User: The target is an endonuclease/exonuclease/phosphatase domain-containing protein from Bdelloidea: MITKCVRFCGMIDSYHFIFCNIRISSNLSNVKNDTLSVCTFNVLAPCYKRLSSEKDRESLHESLWHRRHSSIINLLQSLEIDLICLQEFWFKNPLFIQLYKANLSPKYSFYTLQRTGFLDDGLAILIDSNRVKFIDRYDMKLHDIGNRIGILLNLEFNGKNILVINLHLTFPHNRFERRVRLKQMIKFLELIHKYQQANNLLNQCSIILSGDFNTTYYNDNVYQLIEKDFQSSFKFIHGYEPHVTHLTHRREQLAVDFIFYKSNILQPMSSELIPLGCNHLFWNDHTHWTLSDHRAIVTKFKYINNNS

The starting design is a 73-residue minibinder: ARELLKRLQDLAAFLLRESDKMSPATVDDYLDQAVDLIFEIFDAAKDLPREEQKAIRREVYRTVPQLDEVENR

Structure prediction before any mutation:
């Protein structure tokens, strides 16, 4: 069995982009069905990417966002992920989702939800329908100050229910907005619980809770709230959280992206930052990561043997 | 929704006048009440015409300047 890594070509600057058309195709003919891979990735919607000024956004330049998101799609293909949770998926221009579908279908089925309040971005969950069975979808809309939404998919993997959730919470600036984010998280947890009750899934399913929580593992009670019932997959594997998953336009280095899980039968077997080999302690200027102002996280889960 | 907005305005004015004299725990309790009011305001407003929702949103941000507008990202 041969596994090949996709390598990015270096970029000289943000306006002179050299495409490295590295296409590595591998077929894993003997992959065991007891593993499940999940990715979370804030892909930075073109409407939020600043260029030369506050008003000059990538959304105005089709060649730029098309190039960047084509590179994101190539990365996602190379990673061979079963479940992909995307934040800041762009809805304003239908050519955007068409680009993703043209390159990722029919392998991936798309479940998208636009934010309320006529905002241009939203969420997507992509599933490999040959690896998991779609059962049901539950869209969570808070209609709150943040116009926040969530997608819950009820899936079957190897005969067992798995709930996969994609969230994107409000950006933190001060202790008041930390309270807003806490309330958002409480409301989502209540909605998830109600879904489980209505479907007889309380203590009957695995839950994968992924996204951009805009909370860090320090100085924020949202992470503490989640930890009451969930575990961080990255922390389970490494014994620590990444210190940086996001670099802001003000050069702040933040840890805001996580894949949490709650399960008696699924356990992480690996969890990695993308790009592979990046330093979890700081945003490494030497990696030439230009795909997003966020890193991705990929976690592989396996079923636990009850006889060991 | 407008009655809830008035309550938020009164709470914000009270906090501006009195928070220096309060314990941190007491301030936190009032901040939690403010967040609850904000969620109630938007829940009450969710089915109103878009322009009225925008007007209510502007008043909430004016009332609580510690908030940043969150729908941008």
């Amino acid at each position: 069995m041969i596994t090949k890594c996709v390598r990015f070509c270096g970029m000289i600057d943000s306006y002179h982009f050299i495409f490295c058309n590295i296409r590595i195709s591998s077929n894993l003919s003997n992959v065991k069905n007891d593993t499940l891979s999940v990715c979370t990735f804030n892909v930075l919607a073109p409407c939020y990417k600043r260029l030369s000024s506050e008003k000059d956004r990538e959304s105005l330049h089709e060649s730029l966002w098309h190039r960047r998101h084509s590179s994101i799609i190539n990365l996602l293909q190379s990673l061979e992920i079963d479940l992909i949770c995307l934040q800041e998926f762009w809805f304003k221009n239908p050519l955007f989702i068409q680009l993703y579908k043209a390159n990722l279908s029919p392998k991936y089925s798309f479940y998208t939800l636009q934010r309320t309040g006529f905002l241009d971005d939203g969420l997507a969950i992509l599933i490999d329908s040959n690896r998991v069975k779609f059962i049901d979808r539950y869209d969570m809309k808070l209609h709150d100050i943040g116009n926040r939404i969530g997608i819950l998919l009820n899936l079957e993997f190897n005969g067992k229910n798995i709930l996969v959730i994609n969230l994107h919470l409000t950006f933190p600036h001060n202790r008041f907005e930390r309270r807003v984010r806490l309330k958002q998280m409480i409301k989502f947890l209540e909605l998830i619980h109600k879904y489980q009750q209505a479907n007889n899934l309380l203590n009957q399913c695995s839950i994968i809770l992924s996204g951009d929580f805009n909370t860090t593992y320090y100085n924020d009670n949202v992470y503490q709230l989640i930890e009451k019932d969930f575990q961080s997959s990255f922390k389970f594997i490494h014994g620590y959280e990444p210190h940086v998953t996001h670099l802001t336009h003000r050069r702040e280095q933040l840890a805001v992206d996580f894949i949490f899980y709650k399960s008696n039968i699924l356990q992480p077997m690996s969890s990695e930052l993308i790009p592979l080999g990046c330093n979890h302690l700081f945003w490494n200027d030497h990696t030439h990561w230009t795909l997003s102002d966020h890193r991705a996280i990929v976690t592989k889960f396996k079923y636990i043997n009850n006889n060991s | 929704a407008r009655e809830l907005l008035k309550r938020l305005q009164d709470l914000a004015a009270f906090l501006l006048r009195e928070s220096d004299k309060m314990s941190p725990a007491t301030v936190d309790d009032y901040l939690d009440q403010a967040v609850d009011l904000i969620f109630e305001i938007f829940d009450a407003a969710k089915d109103l015409p878009r322009e009225e929702q925008k007007a209510i949103r502007r008043e909430v941000y004016r009332t609580v300047p510690q908030l940043d507008e969150v729908e941008n990202r």

How does it sit?

Advisor: The structures and effects described here are all computed, not measured. The binder's second helix lays Leu31, Ala34, Val35, Ile38, Phe39 and Phe42 across a patch around target Ile145, Phe176 and Val180. Alongside, binder Asp28 and Asp32 pair with target Arg179, and Asp36 with target Lys183. The third helix also covers Ile145 and Phe176, while the binder's terminal Arg73 reaches target Glu88 and Asp293.

User: What does K6R+Q66E do?

Advisor: Computed binding is essentially unchanged, so neither swap is kept. Position 6, in the first helix, has no stable target contact either way. Glu66, in the third, retains glutamine's backbone hydrogen bond to target Asn174 and adds contact with Phe176, without evident benefit here.

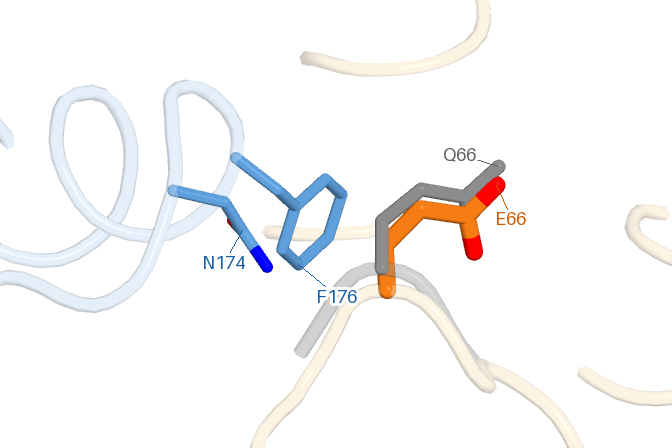
Q66E beside target Asn174 and Phe176, with the old side chain gray, the new one orange and target residues blue. Only one of the repeated predictions is pictured each time, with dashes for its possible hydrogen bonds; the text goes by what most predictions agree on, which may be fewer bonds.

User: And D32R+D36M?

Advisor: This mutant is a large predicted loss, with no reliable placement on the target. Both aspartates formed salt bridges. Arginine probably repels target Arg179, and methionine cannot pair with Lys183, though their separate costs are unknown.

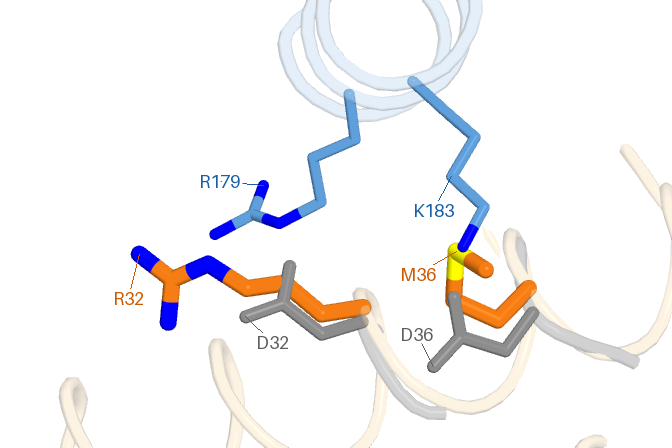
D32R+D36M laid onto the earlier pose, with target Arg179 and Lys183.

User: What about R50L+L67K?

Advisor: The modelled interaction gets weaker. Leu50 touches target Phe118 as arginine did. However, binder Leu67 covered target Ile145 and Phe176, whereas lysine only grazes His173, so lost hydrophobic packing is the likelier cause.

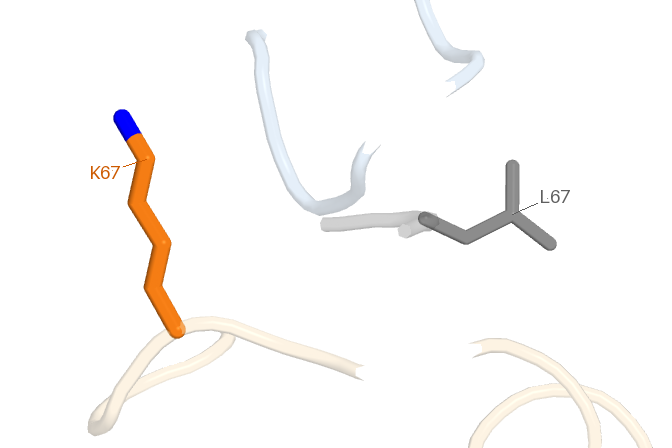
L67K, with the old binder laid onto the new pose.

User: How does F39K+E71I fare?

Advisor: It is expected to reduce affinity. Binder Phe39 lay against target Asp144, Val180, Lys183, Gln184 and Lys187; lysine instead hydrogen-bonds to the Leu142 backbone. Position 71 goes from brushing target Tyr48 to resting on Arg175 and Phe176, and the binder shifts. A positive charge may be unwelcome near the target's lysines, but either swap could contribute.

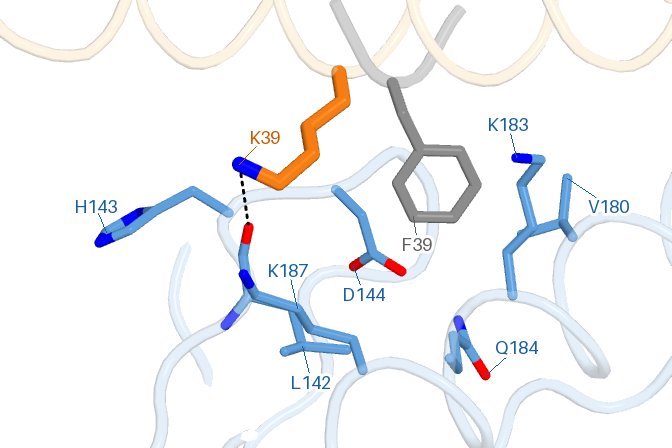
F39K among target Leu142, His143, Asp144, Val180, Lys183, Gln184 and Lys187.

User: What happens with V35E+E71R?

Advisor: Computed binding goes down sharply, and no dependable arrangement emerges. Binder Val35 nestled among target Phe176, Arg179 and Val180, while Glu71 hardly reached the target. Burying a charge at 35 is therefore the more plausible problem.

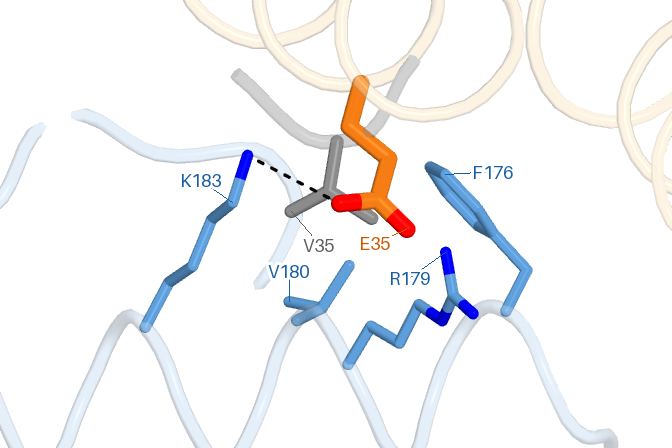
V35E with target Phe176, Arg179, Val180 and Lys183.

User: And L31D+D68T?

Advisor: The predicted effect is neutral, leaving the start as the best design so far. Asp31 keeps leucine's contacts with target Phe176 and Arg179 and adds a salt bridge to Arg175. Thr68 loses aspartate's contacts with target His173 and Glu177, and some packing disappears elsewhere, so gains and losses may cancel.

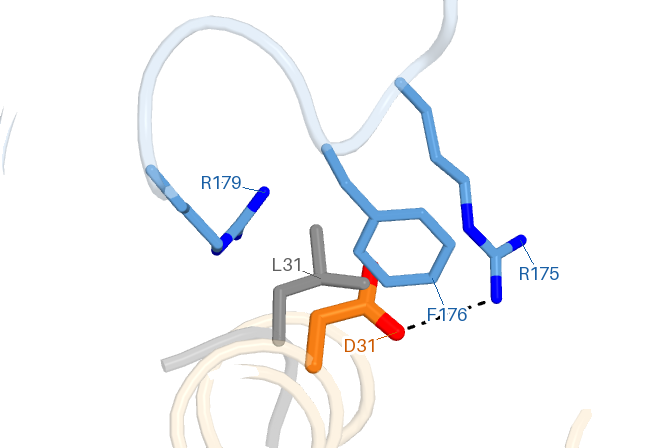
L31D beside target Arg175, Phe176 and Arg179.

User: What does F42K+V64F do?

Advisor: The modelled interaction gets much weaker, and the binder cannot be placed with confidence. Its Phe42 covered target Asp144 and Ile145, and its Val64 met target Phe176. Lysine may suit Ile145 poorly, or the larger ring at 64 may crowd the interface.

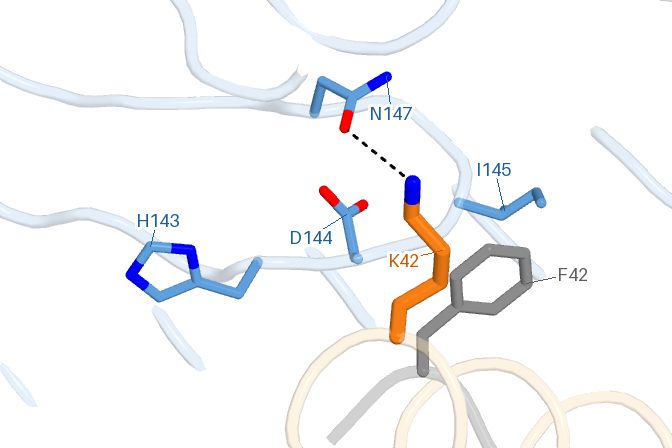
F42K near target His143, Asp144, Ile145 and Asn147.

User: How about F42M+Q66E?

Advisor: This is a predicted gain and becomes the best design so far. Met42 preserves the packing against target Asp144 and Ile145, Glu66 again adds target Phe176, and binder Val60 now reaches Ile145. Flexible, nonpolar methionine may let the helices settle better. Q66E made no difference alongside K6R, which points toward Met42 or the combination.

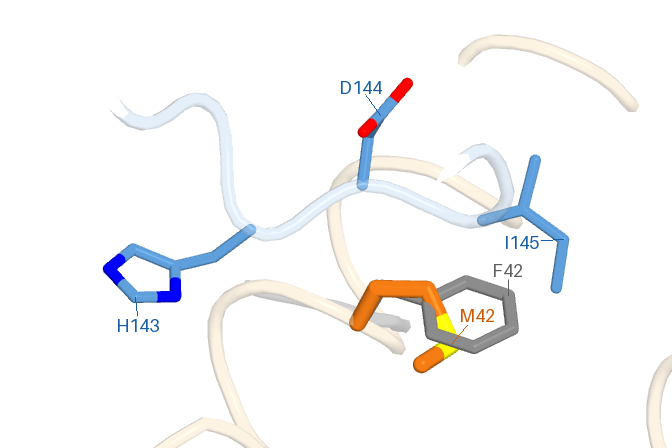
F42M near target His143, Asp144 and Ile145.

User: On that background, what does D28S+D43E do?

Advisor: Predicted affinity holds steady, and the mutant is set aside. In the best design so far, Asp28 pairs with target Arg175 and Arg179; serine offers a hydrogen bond to Arg179 instead. Binder residue 43 only skims the target either way. New contacts, including binder Glu71 with target Arg250, may compensate.

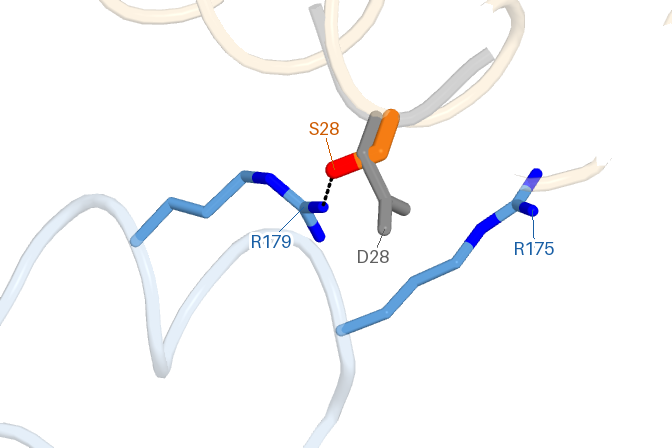
D28S beside target Arg175 and Arg179.

User: And D43E+E66Q?

Advisor: The predicted effect is negative. Gln66 still touches target Phe176 but loses the backbone hydrogen bond to Asn174, and Glu43 has no lasting contact. Binder Asp28 and Asp32 lose their salt bridges to target Arg179, although Asp36 gains one. Since D43E was tolerated with D28S, this suggests glutamate at 66 is useful here.

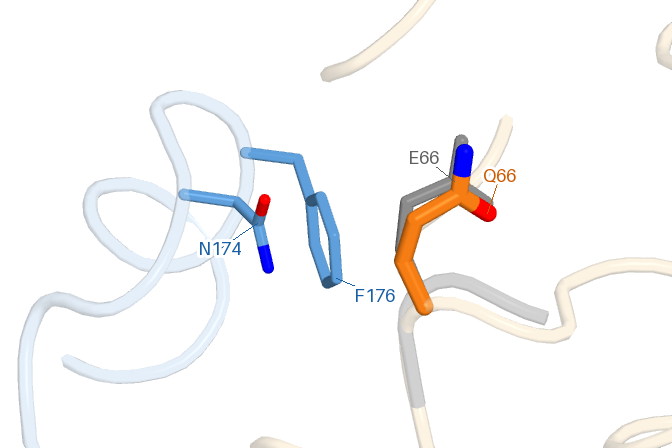
E66Q with target Asn174 and Phe176, the old binder laid onto the new pose.

User: What about L31Q+R73F?

Advisor: It is expected to reduce affinity greatly. Gln31 keeps contact with target Phe176 but not Arg179. Phe73 lies against target Tyr48 and Phe171, giving up arginine's salt bridges to Glu88 and Asp293, and the binder moves. Position 31 accepted polar aspartate earlier, so those lost terminal charge pairs are the stronger suspect.

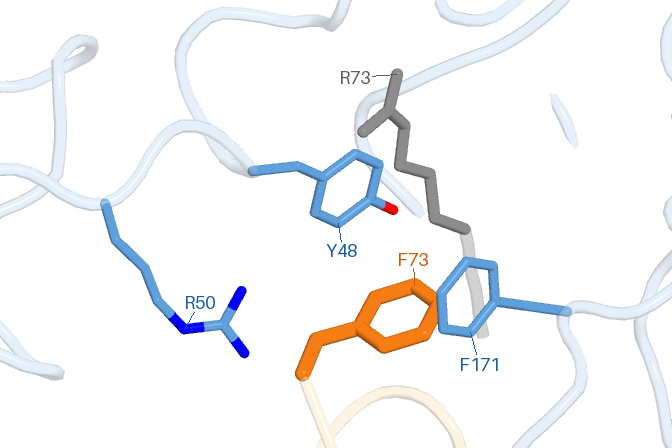
R73F with target Tyr48, Arg50 and Phe171, the old binder laid onto the new pose.

User: How does F39D+M42N fare?

Advisor: Computed binding stays about level, so Phe39 and Met42 remain. Asp39 gives up broad packing and sits near the like-charged target Asp144, but forms a salt bridge with Lys187. Asn42 keeps target Asp144 and loses Ile145. The binder shifts, and its Tyr61 gains a hydrogen bond to the Ile145 backbone. New polar contacts may offset the lost packing.

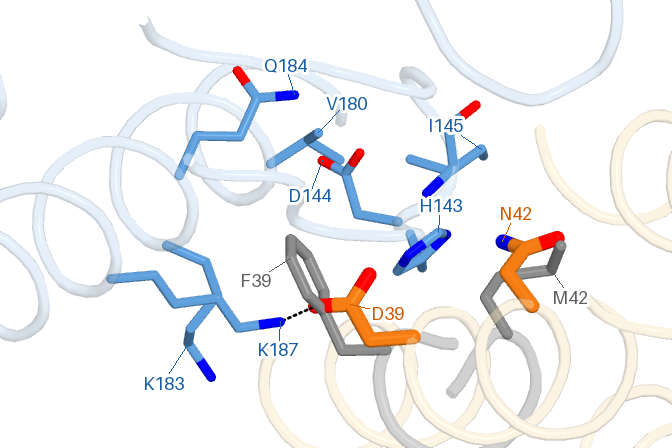
F39D+M42N among target His143, Asp144, Ile145, Val180, Lys183, Gln184 and Lys187.

User: What happens with D43E+V64K?

Advisor: The modelled interaction gets stronger, and both swaps are carried forward. Where Val64 touched target Phe176, lysine lies along Ile145 and forms a salt bridge with Glu177, plausibly using both its hydrocarbon stem and its charged tip. Glu43 remains peripheral. The binder also repositions, its Asp68 hydrogen-bonding to the backbone of target Arg175, so the new charge pair may be only part of the explanation.

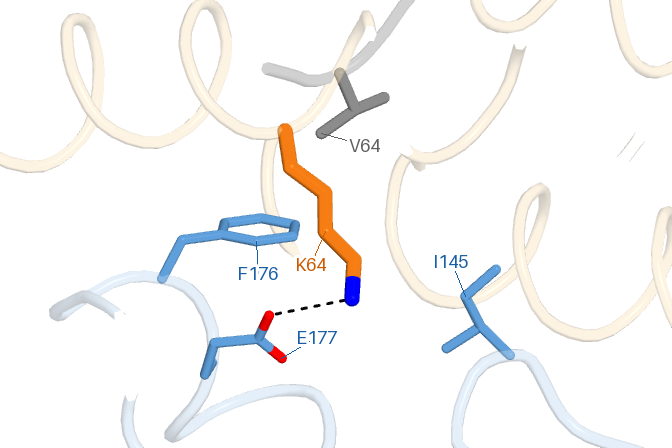
V64K beside target Ile145, Phe176 and Glu177.

User: And R2W+Y61E?

Advisor: Computed binding goes up, making this the best design so far. Position 2 has no consistent target contact before or after. Glu61 still touches target Ile145, but loses tyrosine's hydrogen bond to that backbone and approaches the like-charged Glu177. Those contacts do not explain the gain, though renewed packing by binder Ala34, Val35 and Phe39 may contribute.

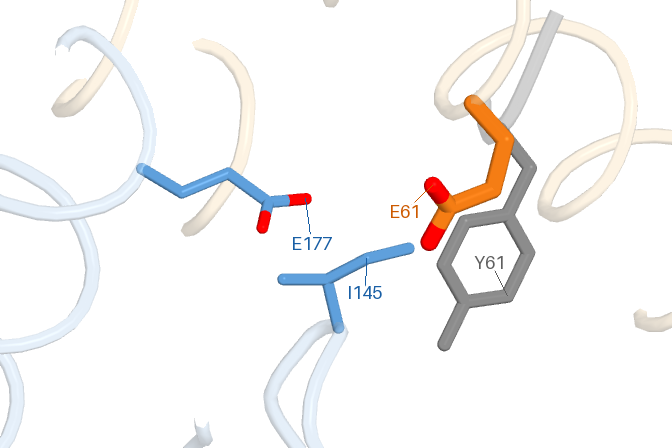
Y61E beside target Ile145 and Glu177.

User: Which design is best overall?

Advisor: The one carrying R2W+F42M+D43E+Y61E+V64K+Q66E, a large predicted gain over the start with a confidently modelled interface: AWELLKRLQDLAAFLLRESDKMSPATVDDYLDQAVDLIFEIMEAAKDLPREEQKAIRREVERTKPELDEVENR

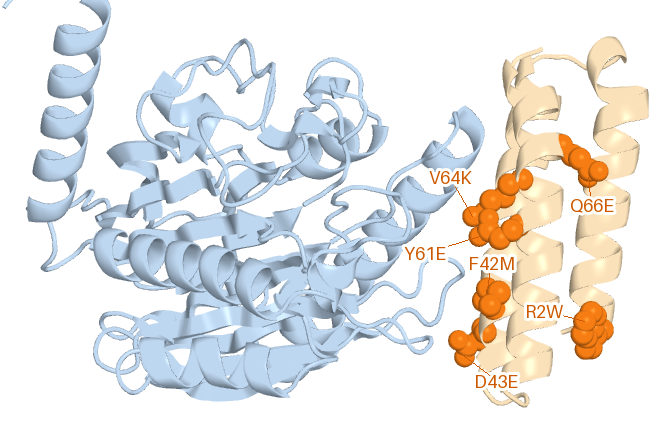
The final complex, with the target pale blue, the binder pale orange and side chains that differ from the start as orange spheres.

User: What does this target want from a binder?

Advisor: The predictions favor a nonpolar center over target Ile145, Phe176 and Val180, supplied by binder Ala34, Val35, Ile38, Val60 and Leu67. Leu31, Phe39 and Met42 extend it, although aspartate at 31, or at 39 together with Asn42, is tolerated where a new salt bridge forms.

Around that center, they favor complementary charges: binder acids at 28, 32 and 36 facing target Arg179 and Lys183, and lysine at 64 facing target Glu177. Serine is acceptable at 28. Binder Glu66 and Arg73 seem worth keeping, though neither has a steady contact in the final model, where binder Asp68, Glu71 and Asn72 engage the region around target Arg175.

The predictions argue against replacing both acids at 32 and 36, putting glutamate at 35, placing lysine at 39, 42 or 67, or using phenylalanine at 64 or 73. Each warning rests on paired swaps, so individual blame remains an inference.